# Swaps in an antibody Fv against ErpA

The target was the iron-sulfur cluster insertion protein ErpA from an Actinomycetota bacterium.

Target sequence: MSETLTHTVDLTEVARDKVRALIEAEANEELRLRIEVKTGGCSGFIYQLFFDEELSESDAVRDFNGVQVVVDMKSVPYLDGASIDYEDTIQKQGFTIDNPNAQSTCACGDSFG

Starting heavy chain (HC) and light chain (LC), each numbered sequentially: VH: EVQLQQSGAELVKPGASVKLSCTASGFNFNFIALHWVKQRPEKGLEWIGRIYPGKGSPKYDPKFQDKATITADTSSNTAYLQLSSLTSEDTAVYYCAGADAPPSYYWGQGTTLTVSS VL: DIQMTQSPASLSASVGETVTITCRASGNINNLLAWYQQKQGKSPQLLVYNANNLADGVPSRFSGSGSGTQYSLKINSLQPEDFGSYYCQHYYKSLMTFGGGTKLEIK

This is the structural model for those sequences.
């Protein structure tokens, strides 16, 4: 009945530093990093990372030394133990998501990420 | 290469609606604000509003609250400006703009809208 | 809503003269103020940010000053390439509010 929904999504130091730099550049202290997950038919998880300046009562928030990561209630169960990282190489620049909950048994169930 | 590519010129009748587009490349589309700016001939720059595309919650200058609708589609990296109930006052060039660090914006090339009876 | 009031609306000056353009904010913008130059048919180009920081590649004859609600752009020793339109703009809270602009004509 009473469920303690734990937001356990981790943010690596590299990713945190990248998010901090992006938020500071926007000159908008209300920005937070939001992660959402959606499920499809025989698809796996589809992840979205984006900046959001709004916060609802049902959002779970973790603070990473001044950078806040927000997960909505619908996404929390699908993201337990997930980690957000950032890759900055010559050919690859972007956030990556390592989610131990990702399906590996359905041919069309792979996640983006 | 960061680029903002806008849709082509429009010629429309008064009272109609129009939807302009702005497609971003080289940006982290989910991590920037995308702005729309109006410039009438021989007039200054007027900010219409902005959107953070991932959430899709735009903000507007109050002057445009009832005229403009800003939306975005993250799957195509495209933002849209819809203008309703067009009048001759809506004849202008419309720019989209985005930045990694305001106020150092990258600007689209502009879309000319002509409202003519 | 913070509005920007820019003056003068137009200005004529000779090469070698010094001109000043001013901008007044209707509320505190925390010095998050930029100045732009726009040539006819072109997008705006950044000159000054954070009220007094010169953008990369901008000649040192341009300078910004001010704080609180009062800001100025000064152009020393005008050159022929300086004609065009100038705008102030605040970016407080990731907004993009412009002043009315100043059309600078070189005699």
């Amino acid at each position: 009945m009473s469920e303690t929904l734990t937001h356990t999504v981790d943010l690596t130091e590299v990713a945190r530093d990248k998010v901090r730099a992006l938020i500071e550049a926007e000159a908008n202290e209300e920005l937070r990093l939001r992660i959402e997950v959606k499920t499809g038919g025989c698809s796996g998880f589809i992840y979205q990372l984006f900046f959001d300046e709004e916060l609802s009562e049902s959002d779970a928030v973790r603070d990473f030394n001044g950078v806040q990561v927000v997960v909505d209630m619908k996404s929390v169960p699908y993201l337990d133990g997930a980690s957000i990282d950032y890759e900055d190489t010559i050919q690859k620049q972007g956030f990556t998501i390592d989610n131990p909950n990702a399906q590996s048994t359905c041919a069309c169930g792979d996640s983006f990420g | 290469e960061v680029q903002l590519q806008q849709s082509g010129a429009e010629l429309v009748k008064p009272g109609a609606s129009v939807k302009l587009s702005c497609t971003a490349s080289g940006f982290n589309f989910n991590f920037i604000a995308l702005h729309w700016v109006k410039q009438r001939p021989e007039k200054g720059l007027e900010w219409i509003g902005r959107i953070y595309p991932g959430k899709g919650s735009p903000k507007y200058d109050p002057k445009f609250q009832d005229k403009a609708t800003i939306t975005a589609d993250t799957s195509s990296n495209t933002a849209y400006l819809q203008l309703s109930s067009l009048t001759s006052e809506d004849t202008a060039v419309y720019y989209c703009a985005g930045a990694d660090a305001p106020p150092s914006y990258y600007w689209g090339q502009g879309t000319t809208l002509t409202v003519s009876s | 809503d913070i509005q920007m009031t820019q003056s003068p609306a137009s200005l004529s000056a000779s090469v070698g003269e010094t001109v000043t353009i001013t901008c007044r904010a209707s509320g505190n913008i925390n010095n998050l103020l930029a100045w732009y130059q726009q040539k006819q048919g072109k997008s705006p180009q950044l000159l000054v940010y954070n009220a007094n920081n010169l953008a990369d590649g901008v000649p040192s004859r341009f300078s910004g000053s001010g704080s609180g609600t009062q800001y100025s752009l000064k152009i020393n020793s005008l050159q022929p390439e300086d004609f065009g339109s100038y705008y102030c703009q605040h970016y407080y809270k990731s907004l993009m509010t412009f002043g009315g602009g100043t059309k600078l004509e070189i005699k």

The structures and binding effects described here, however plausible, were computed and never measured.

Trial 1. HC N28I replaced a CDR-H1 asparagine that had no lasting contact with the target. With this swap, predicted binding stayed about where it was. The isoleucine found no steady partner either, which probably explained the indifference, and the starting design remained the incumbent.

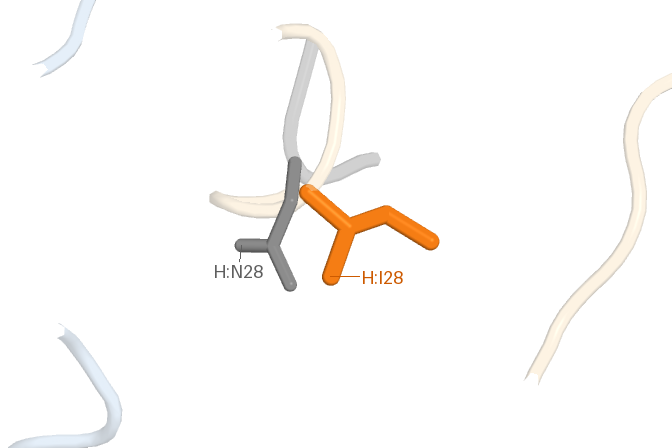
HC N28I, with no target residue near enough to draw; close-ups show old side chains in gray, new ones in orange and target residues in blue. These views use one predicted model apiece and draw its polar contacts as dashes; the discussion ignores those that don't recur across predictions.

Trial 2. HC N28I was paired with HC Y105R in CDR-H3; neither old residue steadily touched the target. Predicted binding strength was higher than for the incumbent, and both swaps were carried forward. HC I28 grazed target L22, and the HC A33 backbone gained a hydrogen bond to target E26. Since HC N28I alone had done little, the arginine presumably contributed, although it made no steady contact that would explain how.

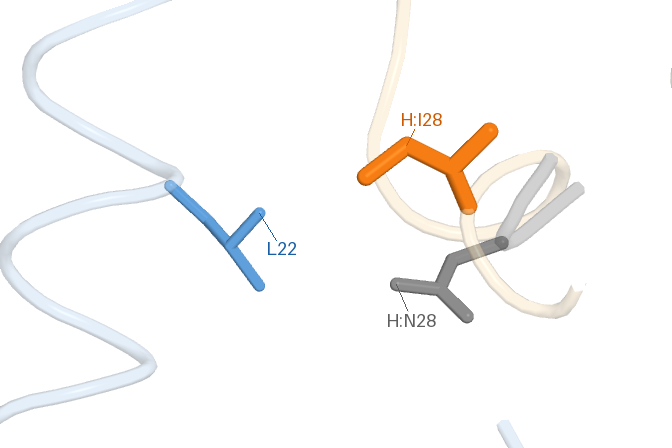
HC N28I beside target L22.

Trial 3. HC F31S in CDR-H1 came with HC G54I and K55Y in CDR-H2. The phenylalanine had nestled against target L22, L49, F50, F51, F95 and G113, while the glycine and lysine both met target F50. The modelled interface bound far worse. No reliable placement emerged, so new contacts could not be read. Stripping a large hydrophobic side chain from a greasy patch was a plausible cause, but the swaps were not separated.

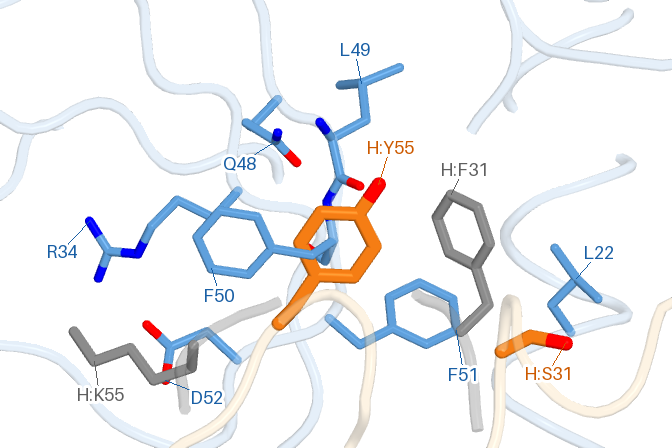
HC F31S and K55Y laid onto the earlier pose, near target L22, R34, F50, F51 and D52.

Trial 4. HC N30Q was combined with LC S94G in CDR-L3. The asparagine had hydrogen-bonded to the backbone of target L49 and F51 and leaned on F50; the serine had brushed target N28. The pair appeared detrimental to predicted binding. The binder shifted, and HC Q30 only skimmed target L49 and F50. New contacts, including a backbone bond from LC G94 to target A27, did not compensate. Glutamine may have been too long to preserve asparagine's bonding geometry.

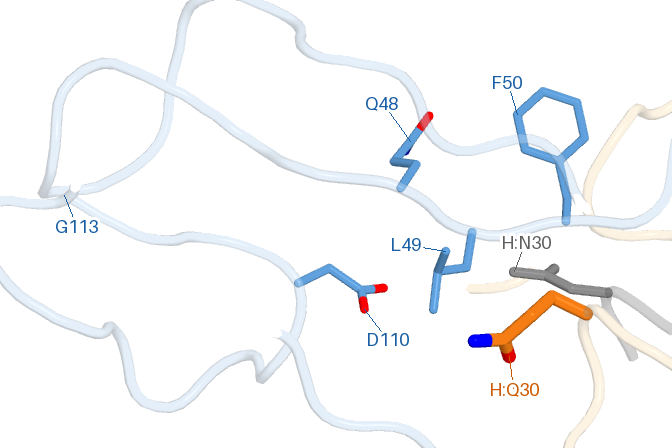
HC N30Q near target Q48, L49 and F50.

Trial 5. HC G54H added a side chain where glycine had lightly touched target F50. With this swap, predicted binding fell steeply. The histidine hydrogen-bonded to target Q48 and rested against Q48 and F50, so the contacts did not explain the loss. Perhaps the loop needed a backbone shape that glycine adopts most easily.

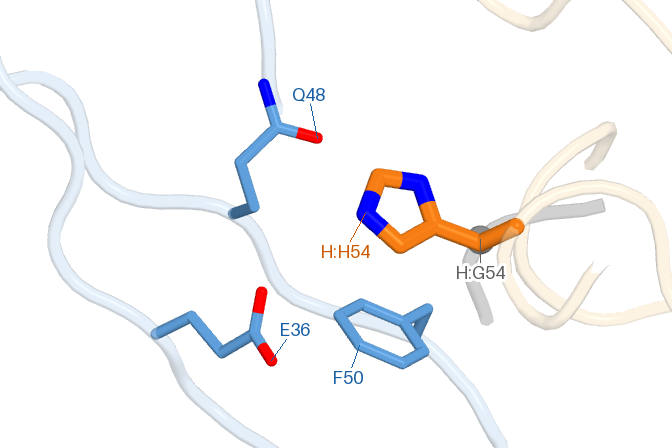
HC G54H with target E36, Q48 and F50.

Trial 6. HC F31L, HC Y52L and LC S94G were made together. The phenylalanine had occupied the hydrophobic patch, the CDR-H2 tyrosine had hydrogen-bonded to target N28 while lying against target L31 and E53, and the serine had grazed target N28. Computed binding strength exceeded the incumbent's, and all three swaps were kept. In a shifted pose, HC L31 contacted target L22, F50, F51 and F95, HC L52 retained the tyrosine's packing partners, and LC G94 skimmed target E26 to N28. HC I28, A99 and A101 gained contact with target F95, A25 and A21, respectively. Smaller side chains may have let the loops settle more closely, though no single swap could be credited.

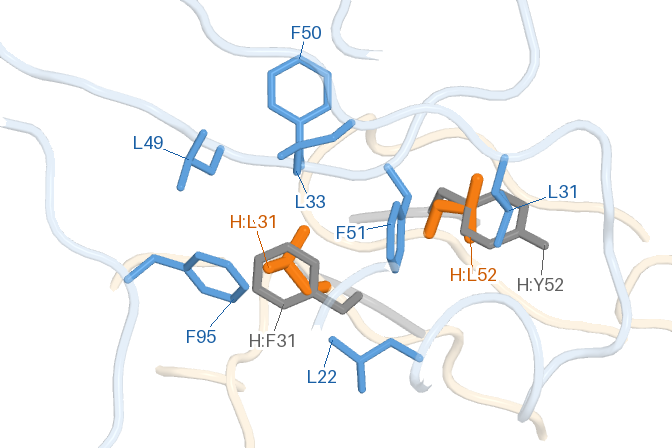
HC F31L and Y52L among target L22, L31, F50, F51 and F95.

Trial 7. HC L31V shortened the leucine that sat against target L22, F50, F51 and F95. The interface was predicted to bind far worse. Valine kept the aromatic partners but traded target L22 for L49, and the binder moved, breaking the bond from HC N30 to target L49. A short, beta-branched side chain probably could not span the patch.

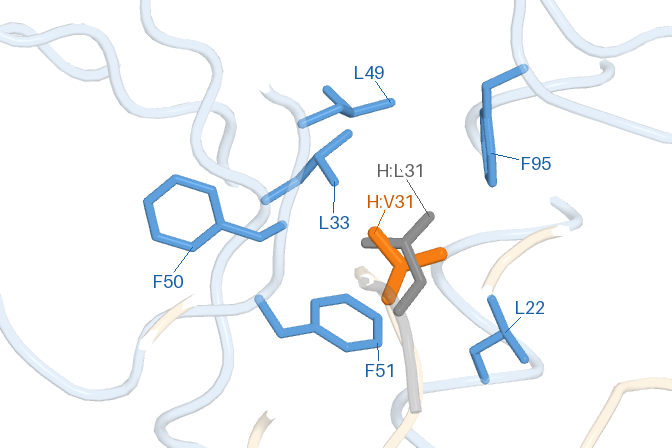
HC L31V among target L22, L49, F50, F51 and F95.

Trial 8. HC L52Q replaced the leucine lying against target L31 and E53. In the prediction, the swap appeared severely detrimental to binding. The model could not place the binder with confidence. Tyrosine and leucine had both offered nonpolar surface here, so a polar amide was probably a poor partner for target L31.

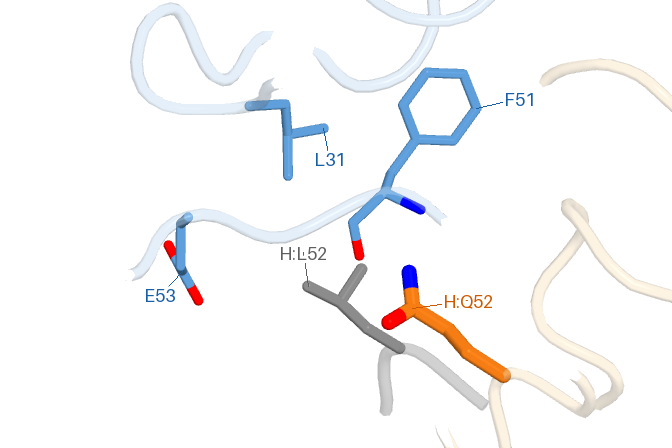
HC L52Q with target L31, F51 and E53.

Trial 9. HC G54E, K59R and R105F changed residues that had, respectively, brushed target F50, formed a salt bridge with target E53 and hydrogen-bonded to the target A25 backbone. With these swaps, expected binding dropped sharply. HC E54 bonded to target Q48 and HC R59 bridged target E30 and E53, but HC F105 only grazed the target, and HC N30 lost both hydrogen bonds. Losing the glycine was one suspect, given trial 5.

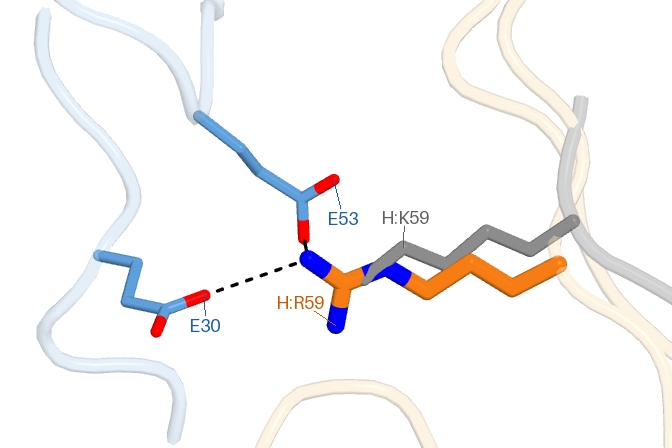
HC K59R with target E30 and E53.

Trial 10. HC A99L enlarged a CDR-H3 alanine that rested on target A25. Predicted binding strength was lower than for the incumbent. The leucine met target E26 instead, while HC N30 lost both hydrogen bonds and HC L31 lost target L22. Extra bulk in one loop seemed to pry its neighbor loose.

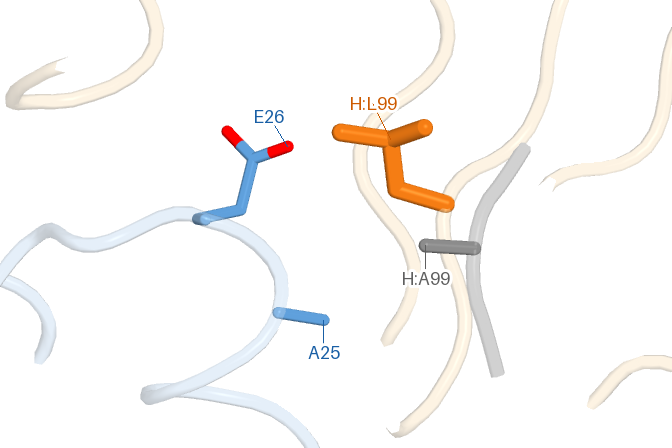
HC A99L beside target A25 and E26.

Trial 11. HC L31W put tryptophan in place of the leucine touching target L22, F50, F51 and F95. The computed interface bound much worse. Tryptophan reached target L33 and L49 but gave up L22 and F51, and the pose shifted, costing HC I28 and N30 contacts. Together with the valine result, this suggested a size window that admitted leucine and phenylalanine.

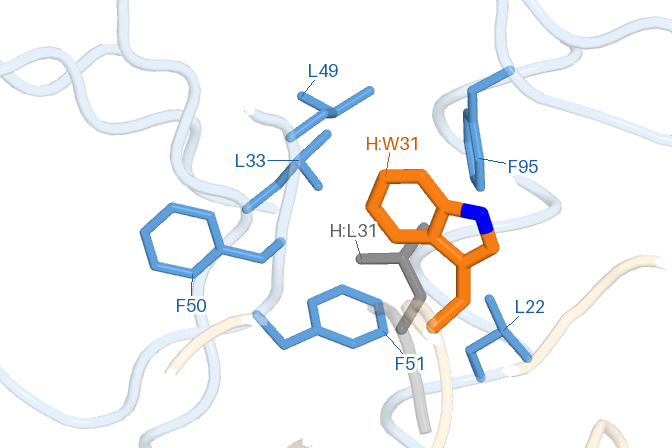
HC L31W among target L22, L33, L49, F50, F51 and F95.

Trial 12. HC R50Q and K59R altered the two CDR-H2 residues that formed salt bridges with target E53. The pair appeared highly detrimental to modelled binding, and no trustworthy pose was found. Because arginine at HC 59 had still reached target E53 in trial 9, the lost charge at HC 50 was the likelier cause, though neither swap was tested alone.

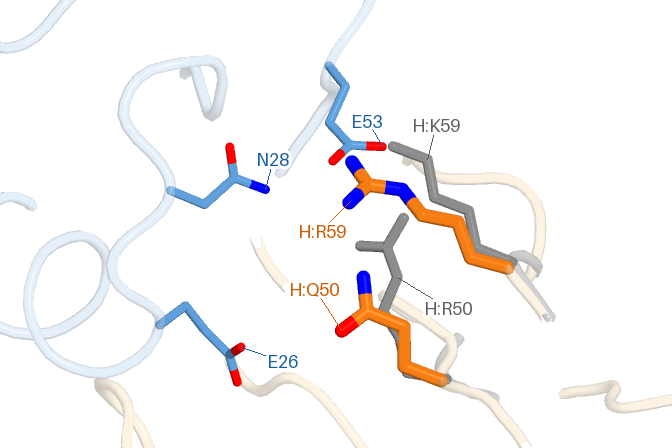
HC R50Q and K59R laid onto the earlier pose, near target E26, N28 and E53.

Trial 13. HC L31V, A33P and R50Y changed residues that had contacted the target's hydrophobic patch, E26 and E53, respectively. With these swaps, predicted binding went down a long way. Valine held only target F50 and F51, proline stayed against target E26, and tyrosine replaced the salt bridge with hydrogen bonds to target N28 and E53. HC N30 again lost both hydrogen bonds. Valine had been very costly alone and may have accounted for much of the drop.

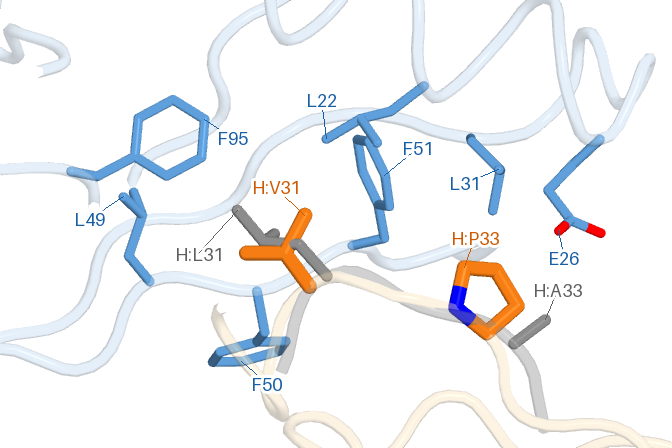
HC L31V and A33P near target L22, E26, F50, F51 and F95.

Trial 14. HC D100N removed the charge from a CDR-H3 aspartate that had grazed target L22 and A25. Predicted binding strength was higher than for the incumbent, and the swap was carried forward. The asparagine made a backbone-to-backbone hydrogen bond with target A25 and two hydrogen bonds with target E26. HC A101 left target A21 to bond with the A25 backbone, and HC S104 also settled against A25. A neutral amide could probably approach the acidic target E26 and nearby carbonyls, which would repel a carboxylate.

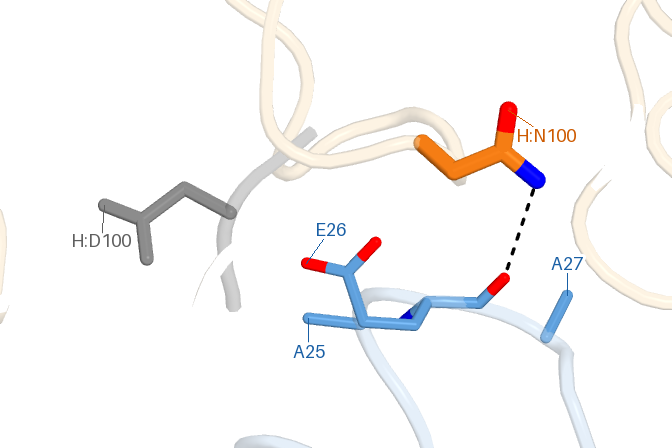
HC D100N with target A25, E26 and A27, the old binder laid onto the new pose.

Trial 15. HC L34I, N100D and S104R came together. The leucine had made no steady target contact, the asparagine had bonded to target A25 and E26, and the serine had touched target A25. The modelled interface bound worse. HC I34 and R104 found no lasting partners, and HC D100 merely brushed target A25. A new salt bridge from LC K93 to target E30 did not offset the losses, which were consistent with undoing trial 14.

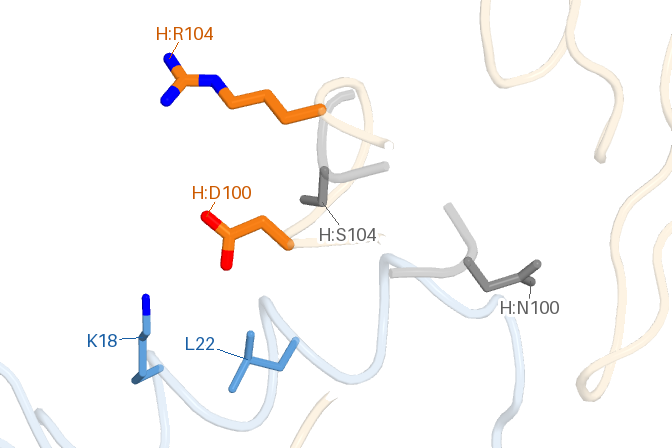
HC N100D and S104R with target K18 and L22, the old binder laid onto the new pose.

Trial 16. HC P53T and S104K replaced a CDR-H2 proline with no steady target contact and the serine resting on target A25. The pair appeared roughly inconsequential for predicted binding, so the incumbent stayed. Neither new residue engaged the target. HC N30 and N100 each lost a backbone bond, while HC I28 gained target Y86; these changes did not readily explain the even result.

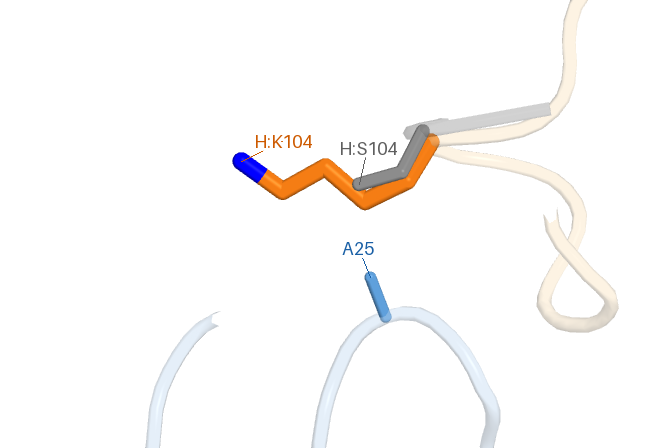
HC S104K beside target A25.

Trial 17. HC A33H and N100K changed two residues that had both hydrogen-bonded to target E26. With these swaps, predicted binding fell heavily, and no dependable pose remained. Although lysine might seem a natural partner for glutamate, either larger side chain could have crowded a site built on close backbone contact.

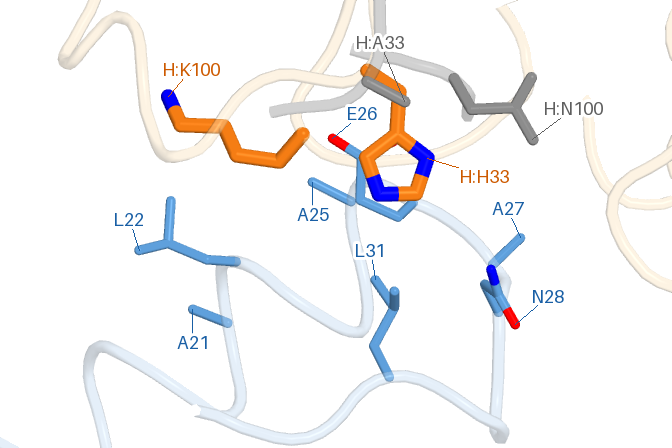
HC A33H and N100K laid onto the earlier pose, near target A25, E26, A27 and N28.

The best design was that of trial 14, predicted to bind far better than the start. It carried HC N28I, F31L, Y52L, D100N and Y105R, together with LC S94G.

Final sequences: VH: EVQLQQSGAELVKPGASVKLSCTASGFIFNLIALHWVKQRPEKGLEWIGRILPGKGSPKYDPKFQDKATITADTSSNTAYLQLSSLTSEDTAVYYCAGANAPPSRYWGQGTTLTVSS VL: DIQMTQSPASLSASVGETVTITCRASGNINNLLAWYQQKQGKSPQLLVYNANNLADGVPSRFSGSGSGTQYSLKINSLQPEDFGSYYCQHYYKGLMTFGGGTKLEIK

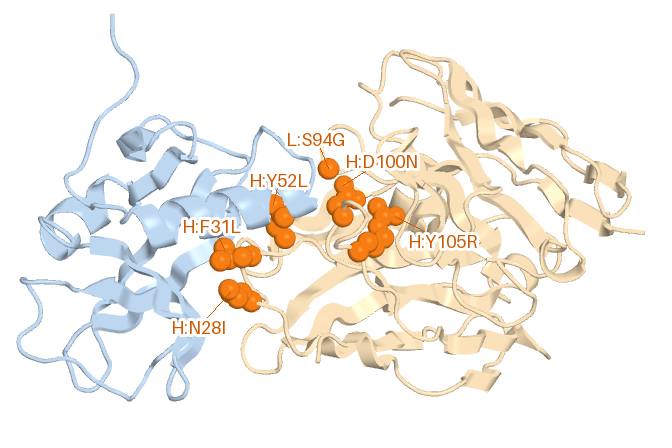
The final complex, with the target in pale blue, the binder in pale orange and side chains that differ from the start as orange spheres.

The predictions favored a binder that met three target surfaces. The hydrophobic patch of target L22, F50, F51 and F95 suited a medium-sized leucine at HC 31, with HC I28 alongside and HC N30 bonding to the target backbone. Target A25 to A27 suited compact, neutral residues that allowed close approach: asparagine at HC 100, alanines at HC 33, 99 and 101, and glycine at LC 94. The acidic target D52 to E54 paired with positive HC R50, K55 and K59, beside a nonpolar HC 52 covering target L31.

The predictions argued against valine or tryptophan at HC 31, glutamine at HC 52, replacing HC G54, bulk at HC 99 and charge at HC 100. They generally favored preserving the close fit of the loops over adding contacts with larger side chains.